# Fitting a nanobody to the helices and strand of a Bacteroidota transposase

A surface that mixes hydrocarbon, hydroxyl groups and charges of both signs poses a problem of balance: a binder must cover the nonpolar parts while replacing the hydrogen bonds that polar groups lose with their water. The target here, a transposase from Bacteroidota or possibly one domain of it, spreads such a surface across helices, loops and a short strand.

Target sequence: MKNLHDTLIEITKLTTRIETNYPELYLYLDETPMTIPANNHPDIGIKAMKDYLETLKQLLKHHIETYKNKG

Starting nanobody: QVQLQESGGGLVQAGGSLRLSCAASGTDFRINGMGWYRQAPGKEREFVAAIINGVLPIYADSVKGRFTISRDNAKNTVYLQMNSLKPEDTAVYYCAVIIIDLETNTLSEYWGQGTQVTVSS

In silico complex, binder last:
């Protein structure tokens, strides 16, 4: 239970930072919302949320690296 | 400071419905994420449902198809519509909200006091 809640907090924190600091990336997420498989697969809720969190981190990292030379 | 007020609990017959509400009040905060949890006597608190911007709502397997989480941003209120209630849904239901303080860039987690839901057979 606590591990799932902590993952929800991390996802929320990251999406909020993206919305605030990288609105162009947030617009992409809002237009193409990622489906967490837990809604379709009953036994993988925590794993699906952790996978989504990692995907979001990688999207942000890639976005920053793409623009870091000309911020 | 943010205060959470839960409401909508009560006693209901199996097969019935209840709608829980969690209203946030306080100063200029925005609810960034929210969830519902429940705790039956003698058991650990368990996840029920969550809603996060940019993500489809998430439900525990035991409630999927019967419960619906939603939010009304204008009222700073989150709802849990509970249909087809079963005796095993009997628990104290807690609202949890995540608020990002934009001025300090800190994350705060708030919990309601809980509302009792009792489903009789």
């Amino acid at each position: 239970m606590k591990n799932l809640h902590d993952t929800l907090i991390e996802i929320t924190k990251l999406t909020t930072r993206i919305e605030t600091n990288y609105p162009e990336l947030y617009l992409y997420l809002d237009e193409t919302p990622m489906t967490i498989p837990a809604n379709n697969h009953p036994d993988i809720g925590i794993k699906a949320m952790k996978d989504y969190l990692e995907t979001l981190k990688q999207l942000l990292k890639h976005h920053i690296e793409t623009y870091k030379n000309k911020g | 400071q943010v205060q959470l007020q839960e409401s909508g609990g009560g006693l209901v017959q199996a097969g019935g419905s209840l709608r829980l509400s969690c209203a946030a009040s306080g100063t200029d905060f925005r609810i960034n994420g929210m969830g519902w949890y429940r705790q039956a006597p003698g058991k650990e608190r368990e996840f029920v449902a969550a809603i996060i911007n940019g993500v489809l709502p998430i439900y525990a397997d035991s409630v999927k198809g019967r419960f619906t989480i939603s939010r009304d941003n204008a009222k700073n209120t989150v709802y849990l519509q509970m249909n087809s209630l079963k005796p095993e849904d009997t628990a104290v239901y807690y609202c949890a909200v995540i608020i990002i303080d934009l001025e300090t860039n800190t994350l705060s987690e708030y919990w309601g006091q809980g509302t009792q839901v009792t489903v009789s057979s």

Every structure and binding effect described here is computed, not measured. Numbering runs sequentially along each chain, without an antibody scheme, and residues belong to the binder unless labelled as the target's. Each candidate is made from, and compared with, the incumbent, the best design so far.

## G to T at position 33

G33, in CDR1, only grazes target T12. The swap brings a predicted gain and is kept. Threonine rests against target L8 and T12 and hydrogen-bonds to the latter, while the binder shifts its seat. A small side chain with both a methyl and a hydroxyl probably suits this half-polar spot.

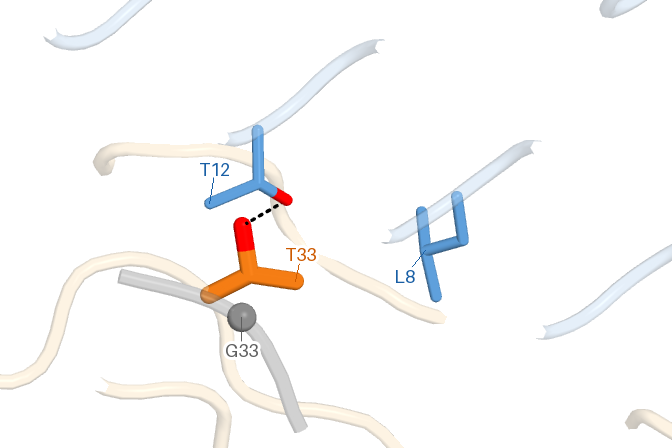
G to T at position 33 beside target L8 and T12, with the old side chain gray, the new one orange and target residues blue. Each close-up shows one of several predicted models, with close polar atoms joined by dashes; the text goes by what most predictions agree on, which may be fewer bonds.

## L to H at position 56

L56, in CDR2, lies against target Y52. The candidate scores below the incumbent. Histidine keeps that contact and adds a hydrogen bond, but N53 loses its bond to target T16. The new bond may not repay the cost of burying a polar ring.

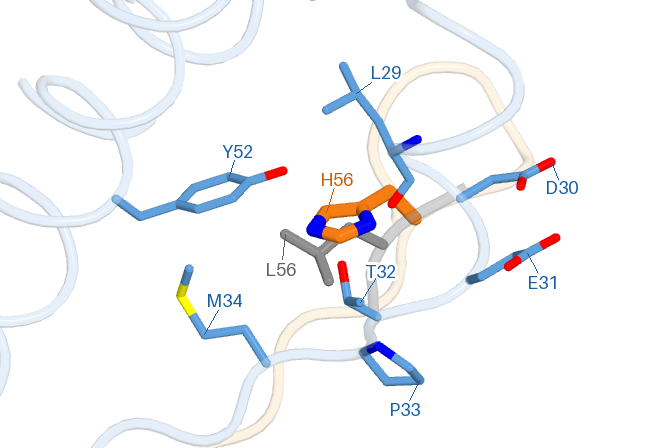
L to H at position 56, with target M34 and Y52.

## T to R at position 33

T33 touches target L8 and hydrogen-bonds to target T12. With arginine, the predicted loss is large. No reliable binding geometry emerges, plausibly because a long, charged side chain cannot fit so close to the helix.

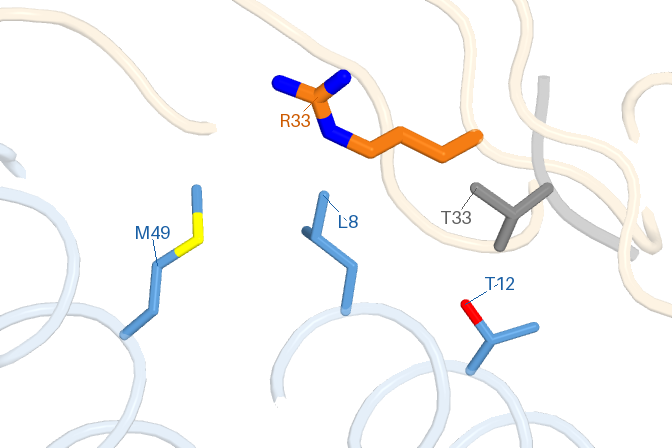
T to R at position 33, with target L8, T12 and M49.

## R to F at position 30

R30, in CDR1, forms a salt bridge with target E19. The calculation disfavors the swap. Phenylalanine finds no lasting partner, and L102 leaves target T20. The missing charge pair is the likely cost.

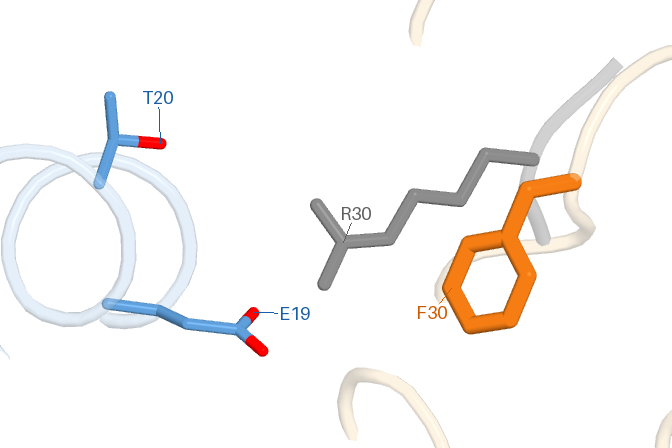
R to F at position 30, with target E19 and T20.

## T to L at position 33, I to W at 52, N to Y at 53, L to M at 107

T33 meets target L8 and T12, and I52 covers target L8, I11 and T15. N53 hydrogen-bonds to target T16 and Y26, while L107, in CDR3, touches target I9. This candidate comes out far behind in the prediction. It cannot be placed with confidence, which may reflect crowding against the helix, though no single swap can be blamed.

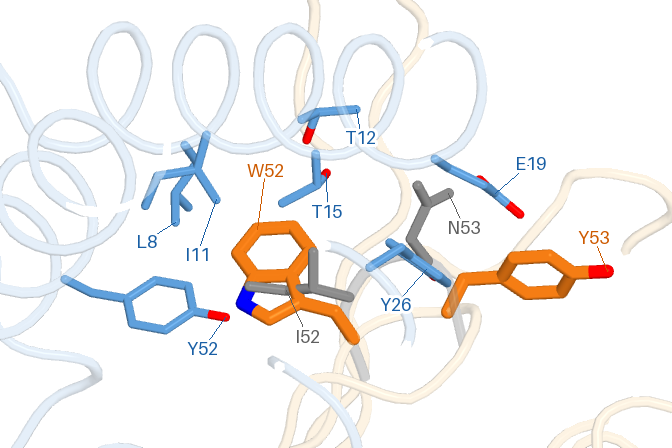
I to W at position 52 and N to Y at 53, with target L8, I11, T15 and Y26.

## T to N at position 33, L to R at 56, P to W at 57, Y to S at 59

T33 sits on target L8 and T12, and L56 on target Y52. P57 and Y59 touch target P33 and pair their backbone with the target strand. The modelled interaction gets weaker. No dependable arrangement is found, so disruption of the helix contact or the strand pairing remains conjecture.

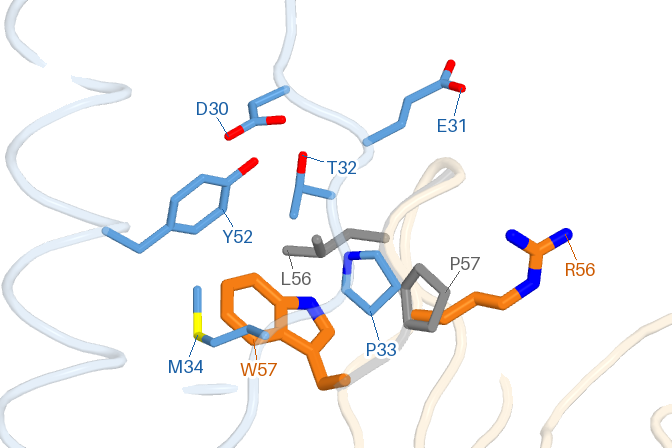
L to R at position 56 and P to W at 57, laid onto the earlier design's pose near target P33, M34 and Y52.

## R to M at position 30

R30 still pairs with target E19. Methionine scores below it. The flexible, neutral side chain holds no steady contact, and together with the phenylalanine result this suggests that the positive charge is what matters.

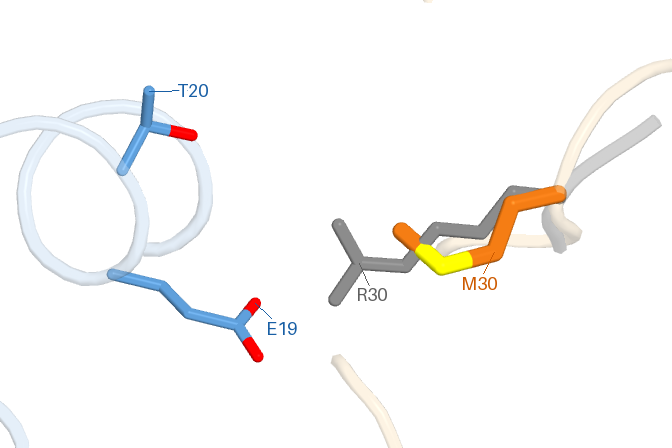
R to M at position 30, with target E19 and T20.

## N to V at position 53

N53, in CDR2, hydrogen-bonds to target T16 and, through its backbone, to target Y26. The calculation favors valine, and this candidate becomes the incumbent. V53 nestles against target T15, Y26 and D30, and its backbone bonds to target Y52. Nonpolar packing may explain the gain, but the binder also shifts and N32 changes partners, so the cause need not be local.

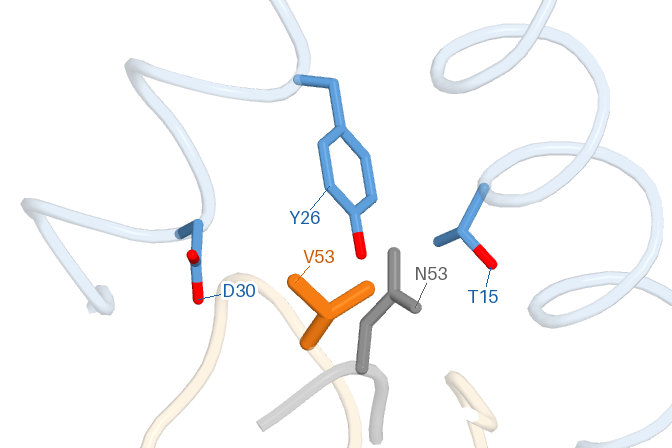
N to V at position 53 near target T15, Y26 and D30, with the old binder laid onto the new pose.

## G to D at position 54

G54 shares a backbone hydrogen bond with target M34. Aspartate comes out ahead in the prediction and is carried forward. It hydrogen-bonds to target Y26, despite lying near the like charge of target E19. The binder shifts again, restoring the links from R30 to target E19 and from N32 to target T16, which may outweigh the repulsion.

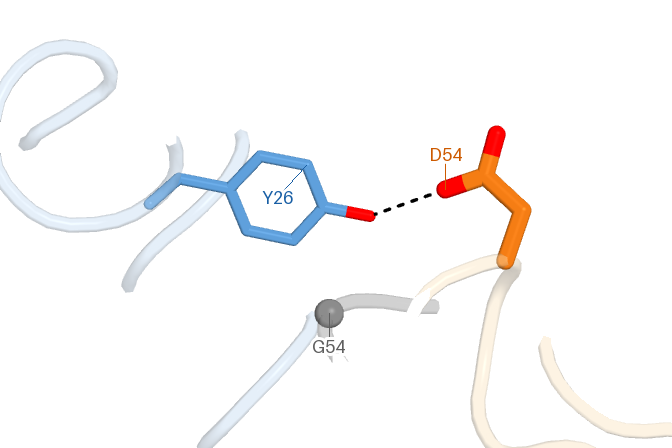
G to D at position 54 near target Y26, with the old binder laid onto the new pose.

## L to T at position 56

L56 now touches both M34 and Y52 of the target. The result is a predicted loss. Threonine trades that packing for hydrogen bonds to target Y52 and the backbone of target D30. As with histidine, polar bonds seem a poor substitute for leucine's hydrocarbon.

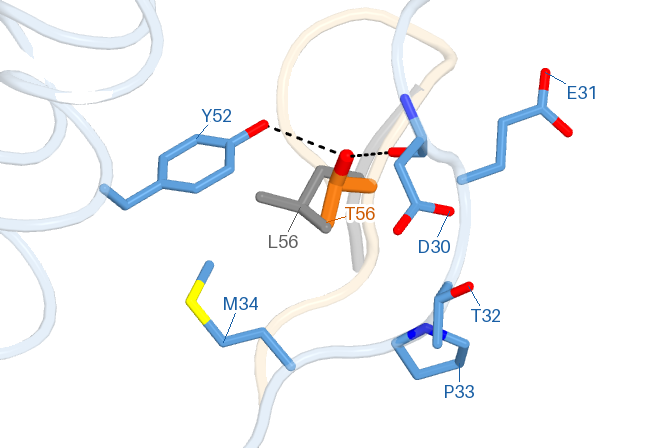
L to T at position 56, with target D30, M34 and Y52.

## L to E at position 56, I to V at 58, Y to E at 59, I to F at 98

Between them, L56, I58 and Y59 cover target P33, M34, I36 and Y52. I98, in CDR3, meets target L8, I9 and T12. The candidate scores far below the incumbent and has no trustworthy docked structure. Two carboxylates on a largely nonpolar surface could be responsible, as could a bulky ring against the helix.

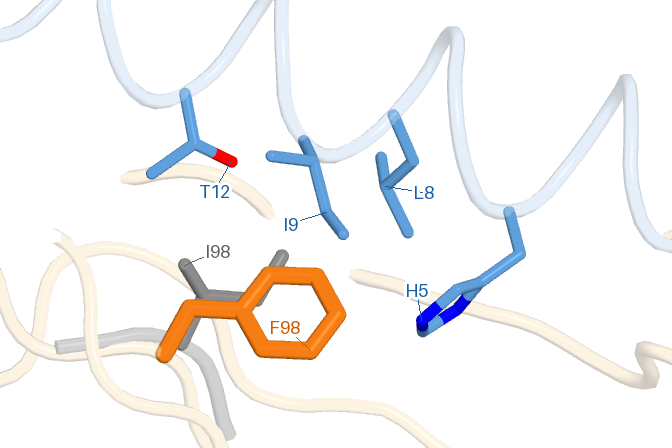
I to F at position 98, with target H5, L8, I9 and T12.

## V to R at position 53, V to N at 55, I to F at 58, Y to H at 59

V53 touches target T15, V55 touches target Y26, and I58 and Y59 line the target strand. The calculation disfavors the combination. In a shifted pose, R53 forms a salt bridge with target E19, N55 only brushes target D30, and F58 moves to target M49 and Y52. H59 loses the strand pairing, which may cost more than the salt bridge returns.

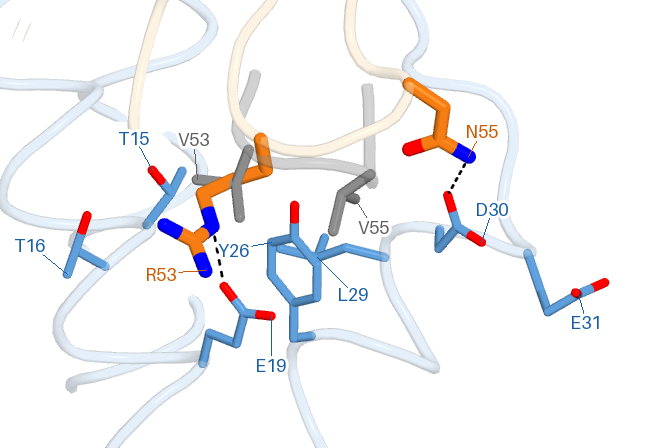
V to R at position 53 and V to N at 55, with target T15, E19, Y26 and D30.

## N to D at position 32, I to V at 100, N to D at 105, L to A at 107

N32 hydrogen-bonds to target T16. In CDR3, I100 touches target T12 and K13, L107 touches target I9 and K13, and N105 has no regular partner. The modelled interaction gets stronger, and all four swaps are kept.

D105 forms salt bridges with target K13 and R17. D32 retains its hydrogen bond, V100 adds contact with target T16, and A107 touches only target K13. The new charge pairing is an attractive explanation, but it is not tested alone.

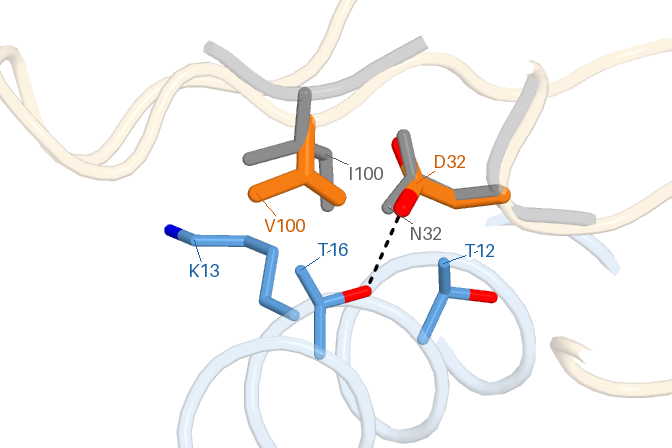
I to V at position 100 and N to D at 32, with target T12, K13 and T16.

## D to G at position 54

D54 by now makes only glancing contact with target Y26. Returning to glycine brings a large predicted loss. The backbone bond to target M34 reappears, but the binder shifts: R30 leaves target E19 for target D30, T33 leaves target L8, and D32 approaches the like charge of target E19. Aspartate's own contacts do not explain the effect; it may act by restricting the loop's shape.

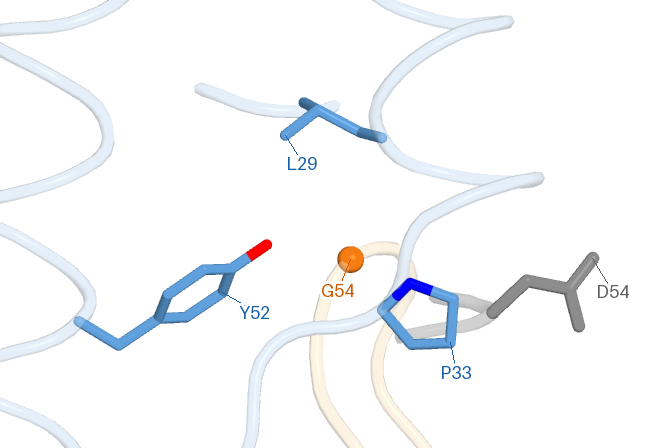
D to G at position 54 near target L29, P33 and Y52, with the old binder laid onto the new pose.

## I to N at position 58

I58 lies across target M34 and I36. Asparagine falls far behind in the prediction. It keeps only target I36, and framework contacts with target M1, A38 and N39 disappear. An amide is probably costly to bury among these nonpolar side chains.

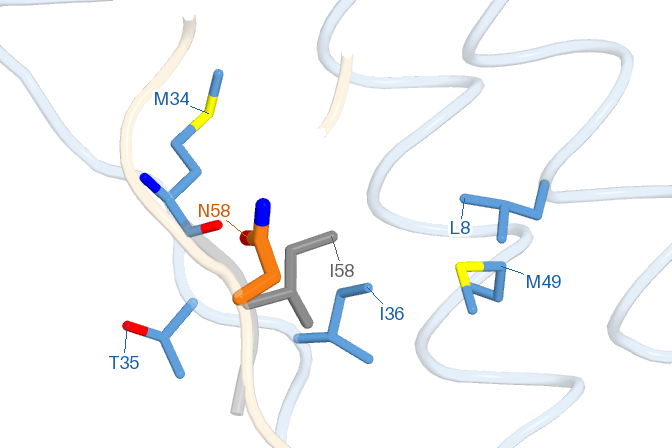
I to N at position 58, with target M34, I36 and M49.

## I to V at position 58

The same isoleucine, against target M34 and I36, is shortened by one carbon. The prediction is about level, and the incumbent stays. Valine preserves both contacts, although A50 loses target L8. Nonpolar character appears to matter more here than exact length.

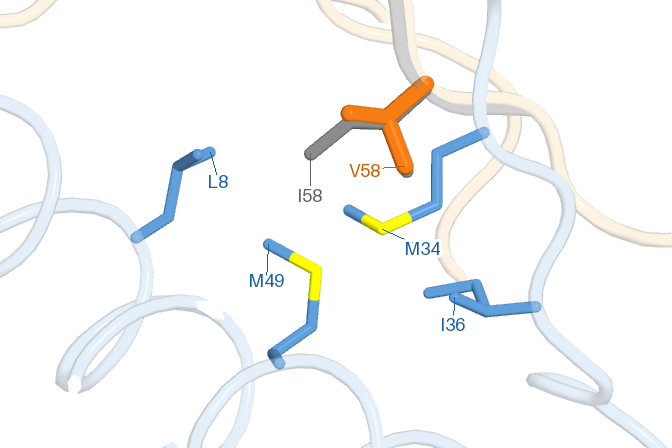
I to V at position 58, with target L8, M34 and I36.

## L to Q at position 102

L102, in CDR3, rests on target T16, R17 and T20. The calculation finds little difference, so leucine remains. Glutamine still touches target T16 and hydrogen-bonds to target T20, perhaps offsetting losses that include the bond from D32 to target T16.

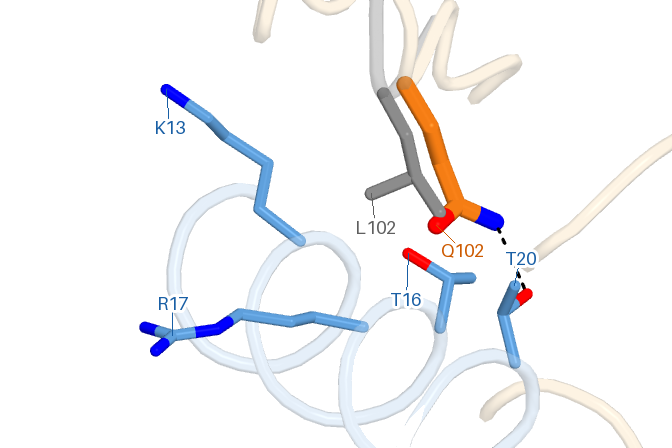
L to Q at position 102, with target T16, R17 and T20.

## D to Y at position 32

D32 both touches and hydrogen-bonds to target T16. The modelled interaction weakens with tyrosine. The ring keeps the contact without the bond, suggesting that a short polar group, whether aspartate or the earlier asparagine, better matches the target's hydroxyl.

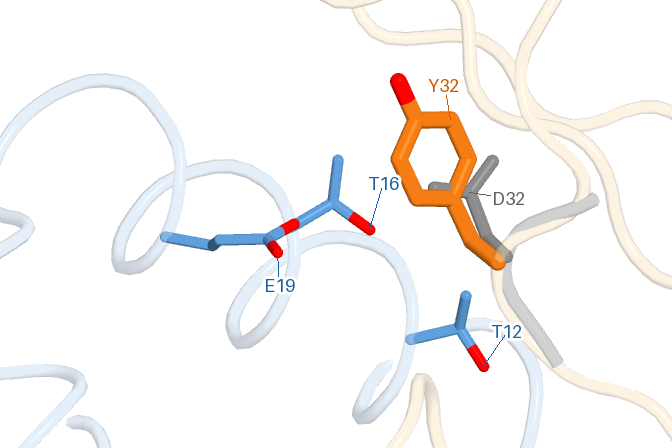
D to Y at position 32, with target T12, T16 and E19.

## I to D at position 52, D to G at 54, Y to W at 59, L to R at 102

I52 covers target L8, I11 and T15, and D54 grazes target Y26. Y59 pairs with the target strand, while L102 meets target T16, R17 and T20. The candidate is heavily disfavored by the calculation.

R102 gains a salt bridge with target E19, and W59 keeps the strand pairing. D52 and the G54 backbone bond to target Y26, but the isoleucine's packing is gone. Glycine at 54 already causes a large predicted loss alone, so the other swaps' shares are unknown.

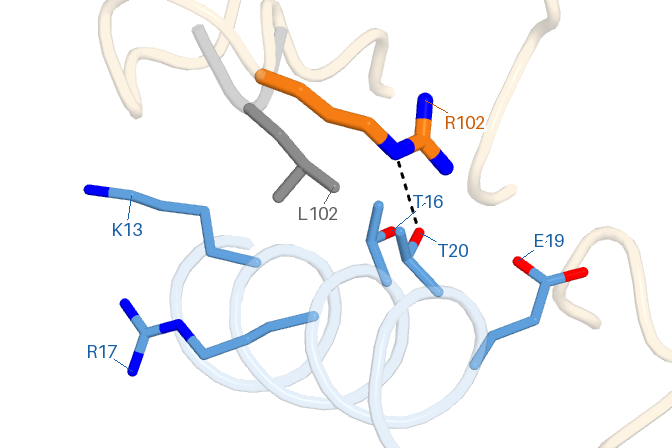
L to R at position 102, with target T16, E19 and T20.

## The resulting design

The best design carries D32, T33, V53, D54, V100, D105 and A107. It scores far above the starting nanobody, and its interface is predicted with confidence.

Final sequence: QVQLQESGGGLVQAGGSLRLSCAASGTDFRIDTMGWYRQAPGKEREFVAAIIVDVLPIYADSVKGRFTISRDNAKNTVYLQMNSLKPEDTAVYYCAVIIVDLETDTASEYWGQGTQVTVSS

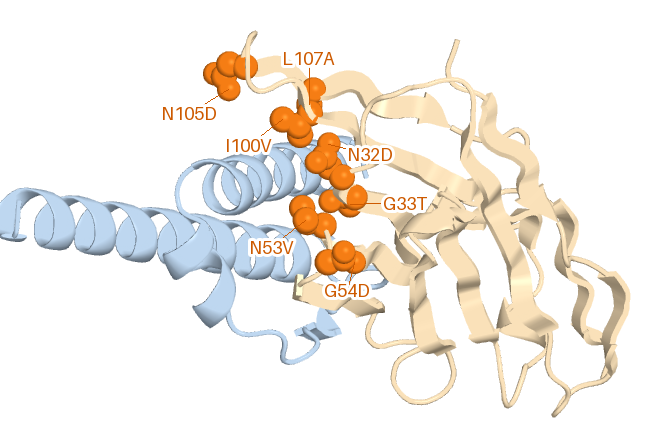
The whole final complex, with the target pale blue, the binder pale orange and side chains that differ from the start as orange spheres.

## What this target wants from a binder

The predictions favor a nonpolar core bordered by matched polar groups. T33, I52 and I98 cover the helix around target L8 and T12, with threonine supplying both compact packing and a hydrogen bond. P57, Y59 and D61 pair their backbone with the target strand, and framework residues Y37, F47 and W111 cover the target's N-terminal end. In CDR2, the calculation prefers valine at 53, leucine at 56, and isoleucine or valine at 58.

Around this core, it favors a positive charge at 30 for target E19, a short hydrogen-bonding side chain at 32, and aspartate at 54. An acid at 105 complements target K13 and R17, although its separate contribution is untested. Position 102 accepts leucine or glutamine.

The swaps to avoid, by prediction, are arginine at 33, neutral replacements at 30, tyrosine at 32, polar side chains at 56 or 58, and glycine at 54. A new hydrogen bond or salt bridge does not ensure a predicted gain when it comes at the expense of nonpolar packing or strand pairing.